Nanobody design against a ribonuclease P protein

The target was the protein component of ribonuclease P from Candidatus Firestonebacteria, and the binder was a nanobody (VHH) of 116 residues. All structures and outcomes here came from computational prediction and assessment of the interface, with nothing measured.

Target sequence: MIDSLTSNEVKKLFEKGKRIRGRDISLIIGESGSGHFRFAVLPAKVKPAVKRNAVRRAVREAVRNLREELPKKKTAAIITSEKILKKSKEEILSIVKKMFTESGLL

Starting nanobody: QVQLQESGGGLVQAGGSLRLSCVASGRTSKRYRDVWFRQAPGKERKFVAAIGPRGTDYAESVKGRFTISRDNAKNTVHLQMNSLKPEDTAVYYCHSRDLESSDDYWGKGTQVTVSS

Numbering runs sequentially along each chain and follows no antibody scheme. The site on the target comprised a helical stretch from Asn65 to Glu69, the loop from Leu70 to Lys73, a helix face running from Ser94 to Glu102, and the loop residues Leu105 and Leu106. It thus offered acidic side chains, several lysines and some hydrophobic surface. Each round edited the template, meaning the best design so far, and was judged against it. The starting nanobody was the first template.

Round 1. With Asp57Met in CDR2 and Leu99Ile in CDR3 installed, the nanobody was predicted to be an inferior binder. In the template, Asp57 had lain against the target's Lys97 and formed a salt bridge with it, while Leu99 had rested on the target's Glu69. Methionine removed the charge, and isoleucine moved a branch closer to the backbone. The variant could not be placed reliably on the target, and neither edit could be singled out as the cause. Both were discarded.

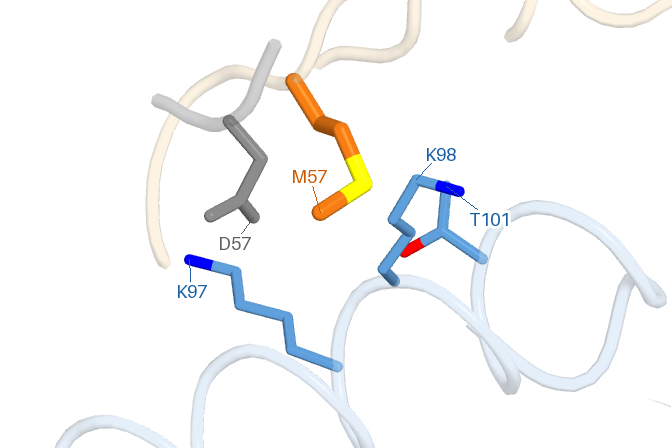
Asp57Met beside target Lys97, Lys98 and Thr101, with the old side chain gray, the new one orange and target residues blue, as in the other close-ups. The close-ups each come from a single predicted structure, whose polar contacts are dashed; a bond that most other predictions lack is treated as absent in the text.

Round 2. For the binder carrying Leu99Thr, predicted association was disfavored relative to the template. Threonine is shorter and more polar than leucine, and may have been unable to cover the side chain of target Glu69 in the same way. No dependable complex emerged to check this, and Leu99 stayed.

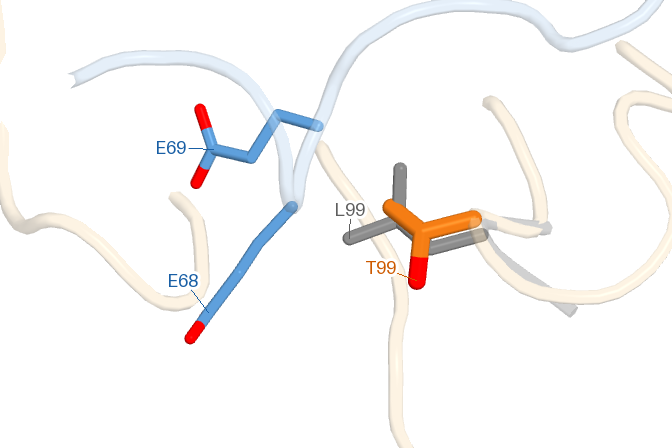
Leu99Thr near target Glu68 and Glu69, with the variant laid onto the template's pose.

Round 3. With Pro53Lys in CDR2 and Ser102Ala in CDR3, the modelled association seemed to deteriorate. Pro53 had sat against target Glu69, and Ser102 had hydrogen-bonded to the backbone of target Lys72. A lysine could in principle pair with the nearby glutamates, but it also replaced a rigid residue with a flexible one, while alanine removed a hydroxyl. The binding mode became uncertain, and the pair was dropped.

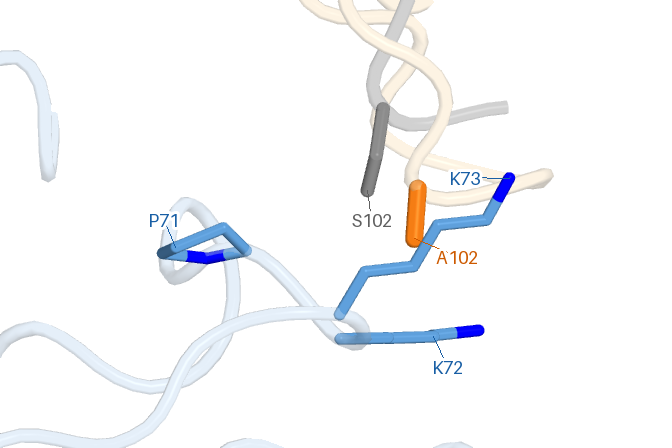
Ser102Ala near target Pro71, Lys72 and Lys73.

Round 4. The Arg97Tyr variant was expected to bind more weakly than the template. From CDR3, the binder's Arg97 had hydrogen-bonded to the backbone of target Glu69, Gly104, Leu105 and Leu106, and had leaned on Leu106. A guanidinium group can donate to several carbonyls at once, which a tyrosine hydroxyl cannot. That difference plausibly explained why no convincing complex was found. Arg97 was retained.

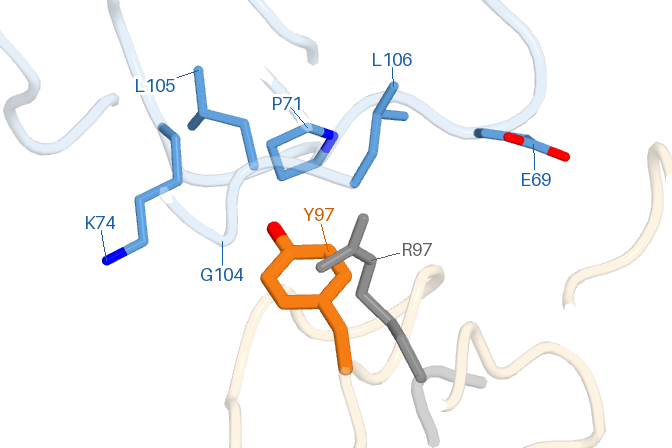
Arg97Tyr among target Glu69, Pro71, Gly104, Leu105 and Leu106.

Round 5. The predicted effect of Arg33Ala on affinity was detrimental. Arg33, in CDR1, had linked separate parts of the target through a salt bridge with Glu69, a hydrogen bond to Thr101 and contact with Leu106. Alanine had neither the charge nor the reach for this, which probably accounted for the loss of a well-defined pose. The template was unchanged.

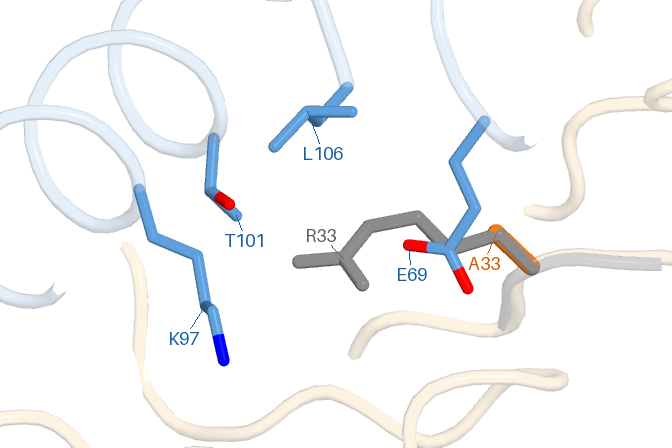
Arg33Ala near target Glu69, Thr101 and Leu106, with the variant laid onto the template's pose.

Round 6. Once Arg31Ser in CDR1 and Asp57Asn were installed, the model gave an inferior binder. Arg31 had reached the backbone of target Glu68 with a hydrogen bond, a long span for serine. Asparagine kept the shape of Asp57 but lacked the charge that had paired with target Lys97. The variant's position on the target was unresolved, as was each edit's share in the result. Neither was kept.

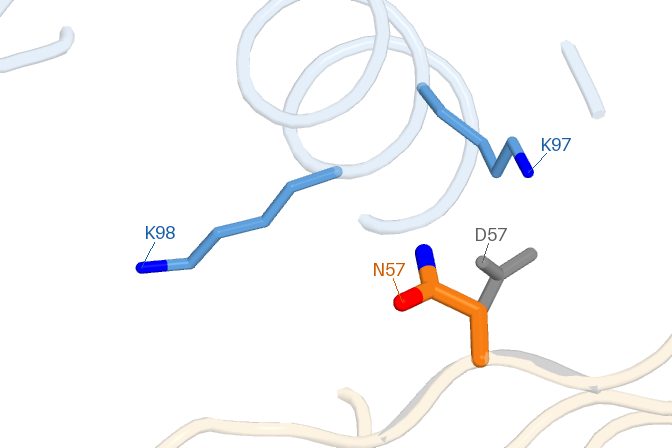
Asp57Asn near target Lys97 and Lys98, with the variant laid onto the template's pose.

Round 7. For the binder carrying Arg54Tyr and Asp57Trp, both in CDR2, association was computed to be less favorable than for the template. Arg54 had lain along target Asn65 and Glu69, hydrogen-bonding to the backbone of Asn65 and, through its own backbone, to Glu69. The edits exchanged both that arginine and the aspartate facing target Lys97 for bulky aromatics. Without a trustworthy pose, there were no new contacts to show whether either ring fitted. The pair was set aside.

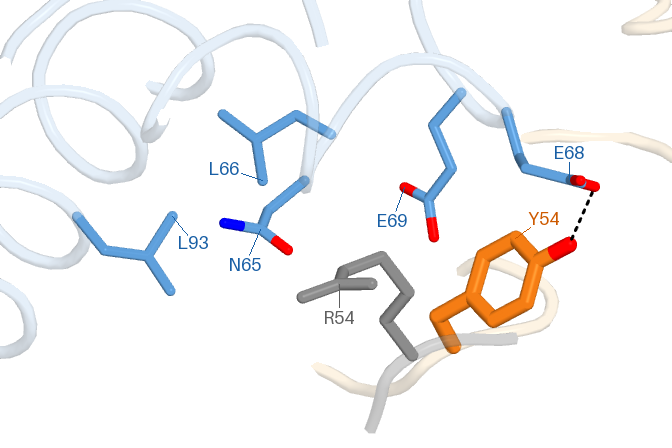
Arg54Tyr near target Asn65, Leu66, Glu68 and Glu69.

Round 8. With Glu100Phe in CDR3, the predicted association appeared to worsen. Glu100 had only grazed target Lys72, so the old contacts did little to explain why the variant lacked a credible pose. A large hydrophobic ring may have been ill suited to this peripheral position. The edit was not kept.

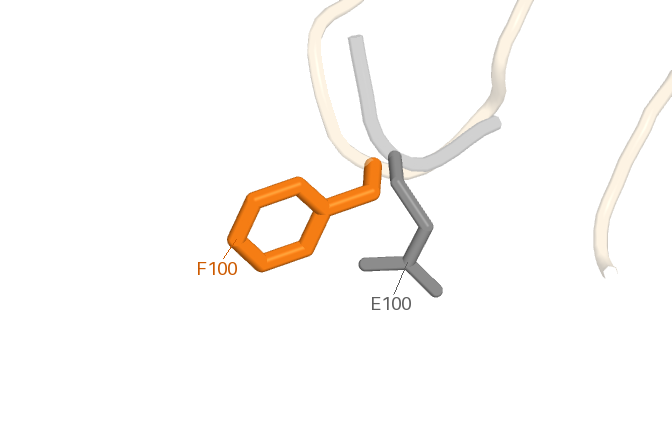
Glu100Phe, with no target residue close enough to be drawn.

Round 9. One would have expected the Arg97Pro variant to bind the target less tightly than the template. Proline offered no donor for the target backbone at Glu69 or from Gly104 to Leu106, and its ring could also have constrained CDR3. The complex was poorly defined, and the arginine again stayed.

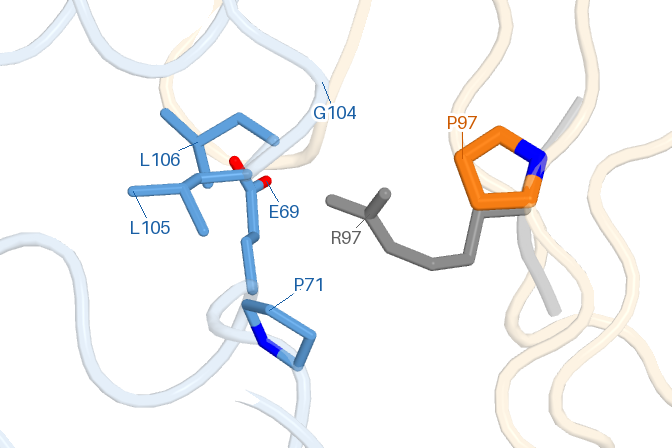
Arg97Pro near target Glu69, Pro71, Leu105 and Leu106, with the variant laid onto the template's pose.

Round 10. The computed effect of Arg33Ser with Arg97Met on affinity was unfavorable. These edits removed both arginines that had connected target Glu69 with Leu106. Methionine preserved a long nonpolar chain but no side-chain donor, and serine was probably too short to take over from Arg33. No reliable arrangement was found, in keeping with the single edits at these positions, and both edits were discarded.

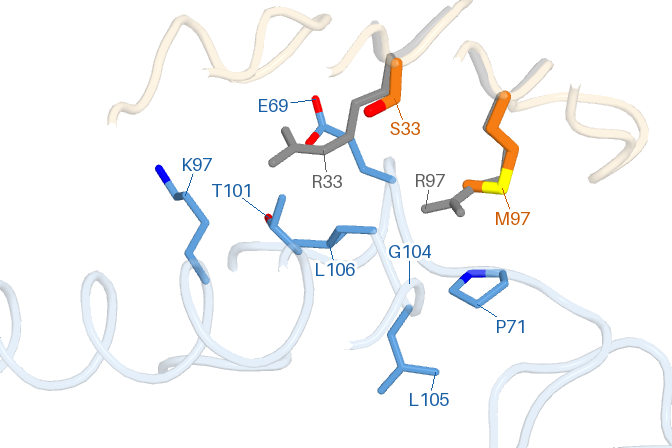
Arg97Met and Arg33Ser near target Glu69, Thr101, Leu105 and Leu106, with the variant laid onto the template's pose.

Round 11. With Arg97Lys installed, the nanobody was predicted to be a poorer binder. Lysine retained the positive charge and much of the length, yet the variant did not settle convincingly on the target. This suggested that charge was insufficient, and that the reach and flat, branched shape of arginine mattered between target Glu69 and Leu106. The template stood.

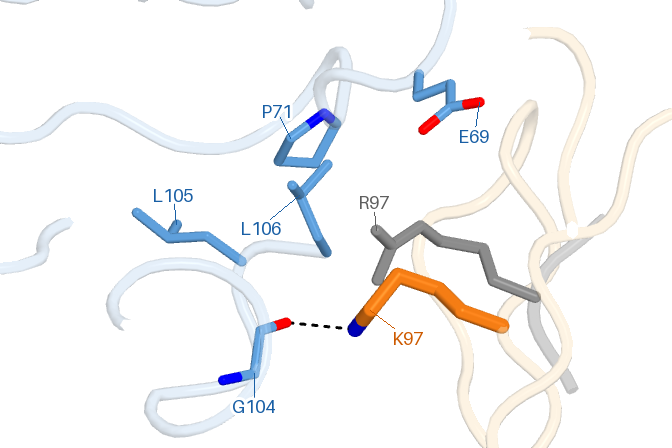
Arg97Lys among target Glu69, Pro71, Gly104, Leu105 and Leu106.

Round 12. For the binder carrying Ser102Ala alone, modelled association was disfavored relative to the template. Removing just the hydroxyl left the pose in doubt, which suggested that this position needed a polar group to engage the backbone of target Lys72. This edit could therefore have accounted for round 3, leaving Pro53Lys unjudged. Ser102 was kept.

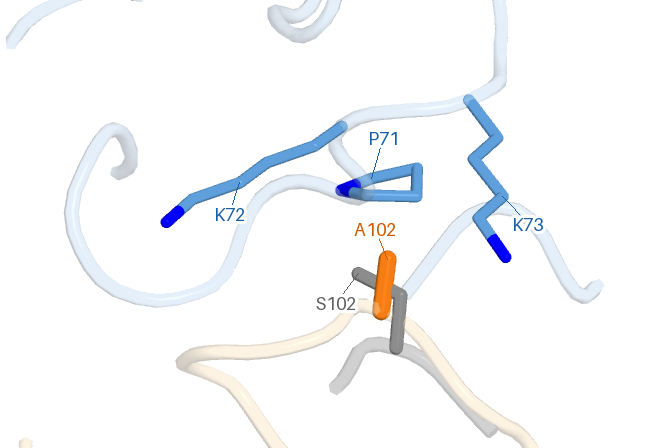
Ser102Ala as a single edit, beside target Pro71, Lys72 and Lys73.

Round 13. With Asp57Val and Ser102Asp, the computed association seemed to weaken. Valine could not reproduce the salt bridge to target Lys97, while the new aspartate put a negative charge where serine had met the backbone of target Lys72. The model gave no firm placement, so the two effects could not be separated. The pair was dropped.

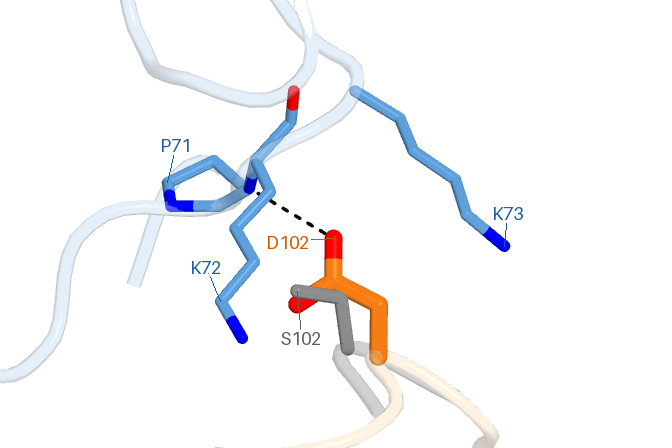
Ser102Asp near target Pro71, Lys72 and Lys73.

Round 14. The Glu100Asn variant was expected to bind more tightly than the template. Where glutamate had scarcely met target Lys72, Asn100 hydrogen-bonded to it through the binder's backbone. Since phenylalanine had fared worse here, the small polar residue may have helped by letting CDR3 adopt a suitable shape. The binder's Arg97 gave up its bonds to the backbone of target Gly104 and Leu105, so these were evidently dispensable. The variant became the template.

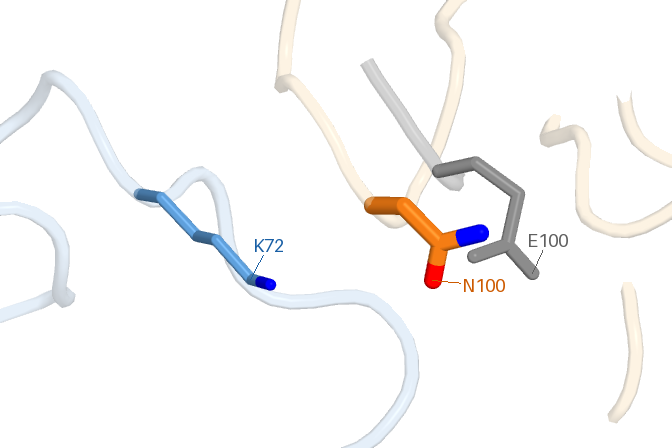
Glu100Asn beside target Lys72.

Round 15. The predicted effect of Pro53Leu with Ser102Asp on affinity was beneficial. Pro53 had touched only target Glu69, whereas Leu53 covered Glu68 as well and hydrogen-bonded to Glu69 through its backbone, which, unlike proline's, carries an NH. Ser102 had by then been resting on target Lys72 and Lys73, bonded to the backbone of Lys72. Asp102 extended the contact to Pro71 and bonded to the backbone of both lysines, as suits a carboxylate facing backbone amides. The binder's Arg54 no longer lay against Glu69. Neither edit could be credited alone, and the contrast with round 13 might have reflected the partner edit or the new template. Both were carried forward.

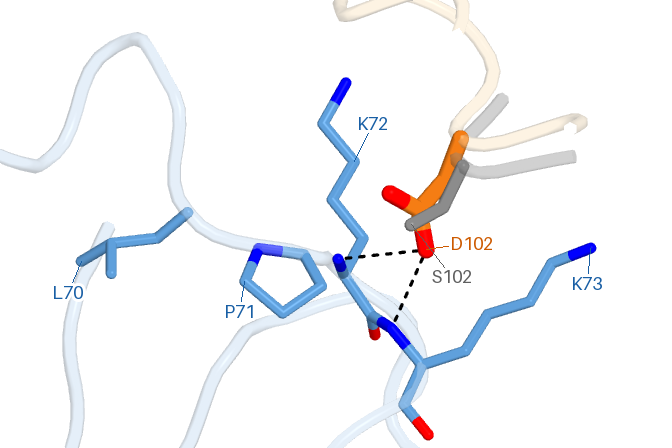
Ser102Asp against target Leu70, Pro71, Lys72 and Lys73.

Round 16. With Arg54Tyr and Asp57Phe installed, the nanobody was predicted to be a superior binder. In this template Arg54 had formed a salt bridge with target Glu68 and bonded to Glu69 through its own backbone. Tyr54 instead spread over Leu66, Glu68 and Glu69 and hydrogen-bonded to the backbone of Glu68. Asp57 had already lost its salt bridge and merely touched target Lys97, whereas Phe57 lay across Ser94, Lys97 and Lys98, probably exploiting the lysines' hydrocarbon stems. Elsewhere on the binder, Arg31 took up the salt bridge with Glu68, Arg33 settled against Glu69, and the backbone of Leu99 bonded to Lys72. The difference from round 7 could have come from the smaller ring at position 57 or from the intervening edits. The pair was kept, with neither edit isolated.

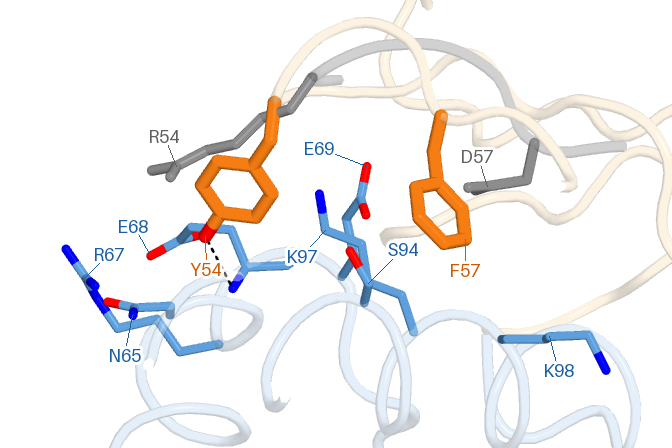
Arg54Tyr and Asp57Phe near target Asn65, Glu68, Glu69, Ser94, Lys97 and Lys98.

The best design overall came from round 16 and carried Pro53Leu, Arg54Tyr, Asp57Phe, Glu100Asn and Ser102Asp. It was predicted to bind far better than the starting nanobody, and its interface was modelled with confidence.

Final nanobody: QVQLQESGGGLVQAGGSLRLSCVASGRTSKRYRDVWFRQAPGKERKFVAAIGLYGTFYAESVKGRFTISRDNAKNTVHLQMNSLKPEDTAVYYCHSRDLNSDDDYWGKGTQVTVSS

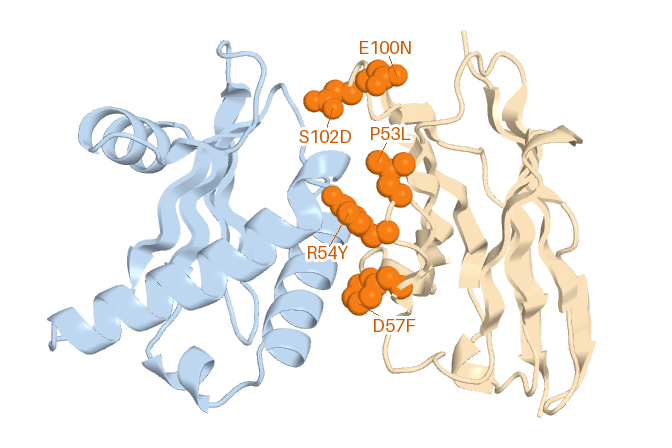
The final complex, with the target pale blue, the binder pale orange and the side chains that differ from the start shown as orange spheres.

The predictions favored a binder that surrounded the target's Glu68 and Glu69 with both charge and packing. Arg31 and Arg33 supplied the salt bridges, while Leu53, Tyr54 and Leu99 covered the side chains. Arg33 also reached target Thr101 and Leu106, and Arg97 linked the Glu69 backbone to Leu106. On the target's other helix, the binder's Val35 and framework Phe47 rested on Thr101, with Phe47 also meeting Glu102, although neither was varied. Along the target loop from Pro71 to Lys73, the favored residues were small and polar, Asn100 and Asp102, and the hydrogen bonds involved the backbone of one partner or the other.

The predictions argued against shortening Arg33, replacing Arg97 even with lysine, and introducing threonine at binder position 99, phenylalanine at 100 or alanine at 102. At position 57 they favored phenylalanine over the target's Lys97 and Lys98, but only as tested, with Tyr54 on the improved template. Methionine, asparagine, tryptophan and valine there had appeared only in unfavorable pairs. Since Arg54Tyr and Ser102Asp each featured in both a losing and a winning round, the predictions favored retesting such edits as their surroundings changed.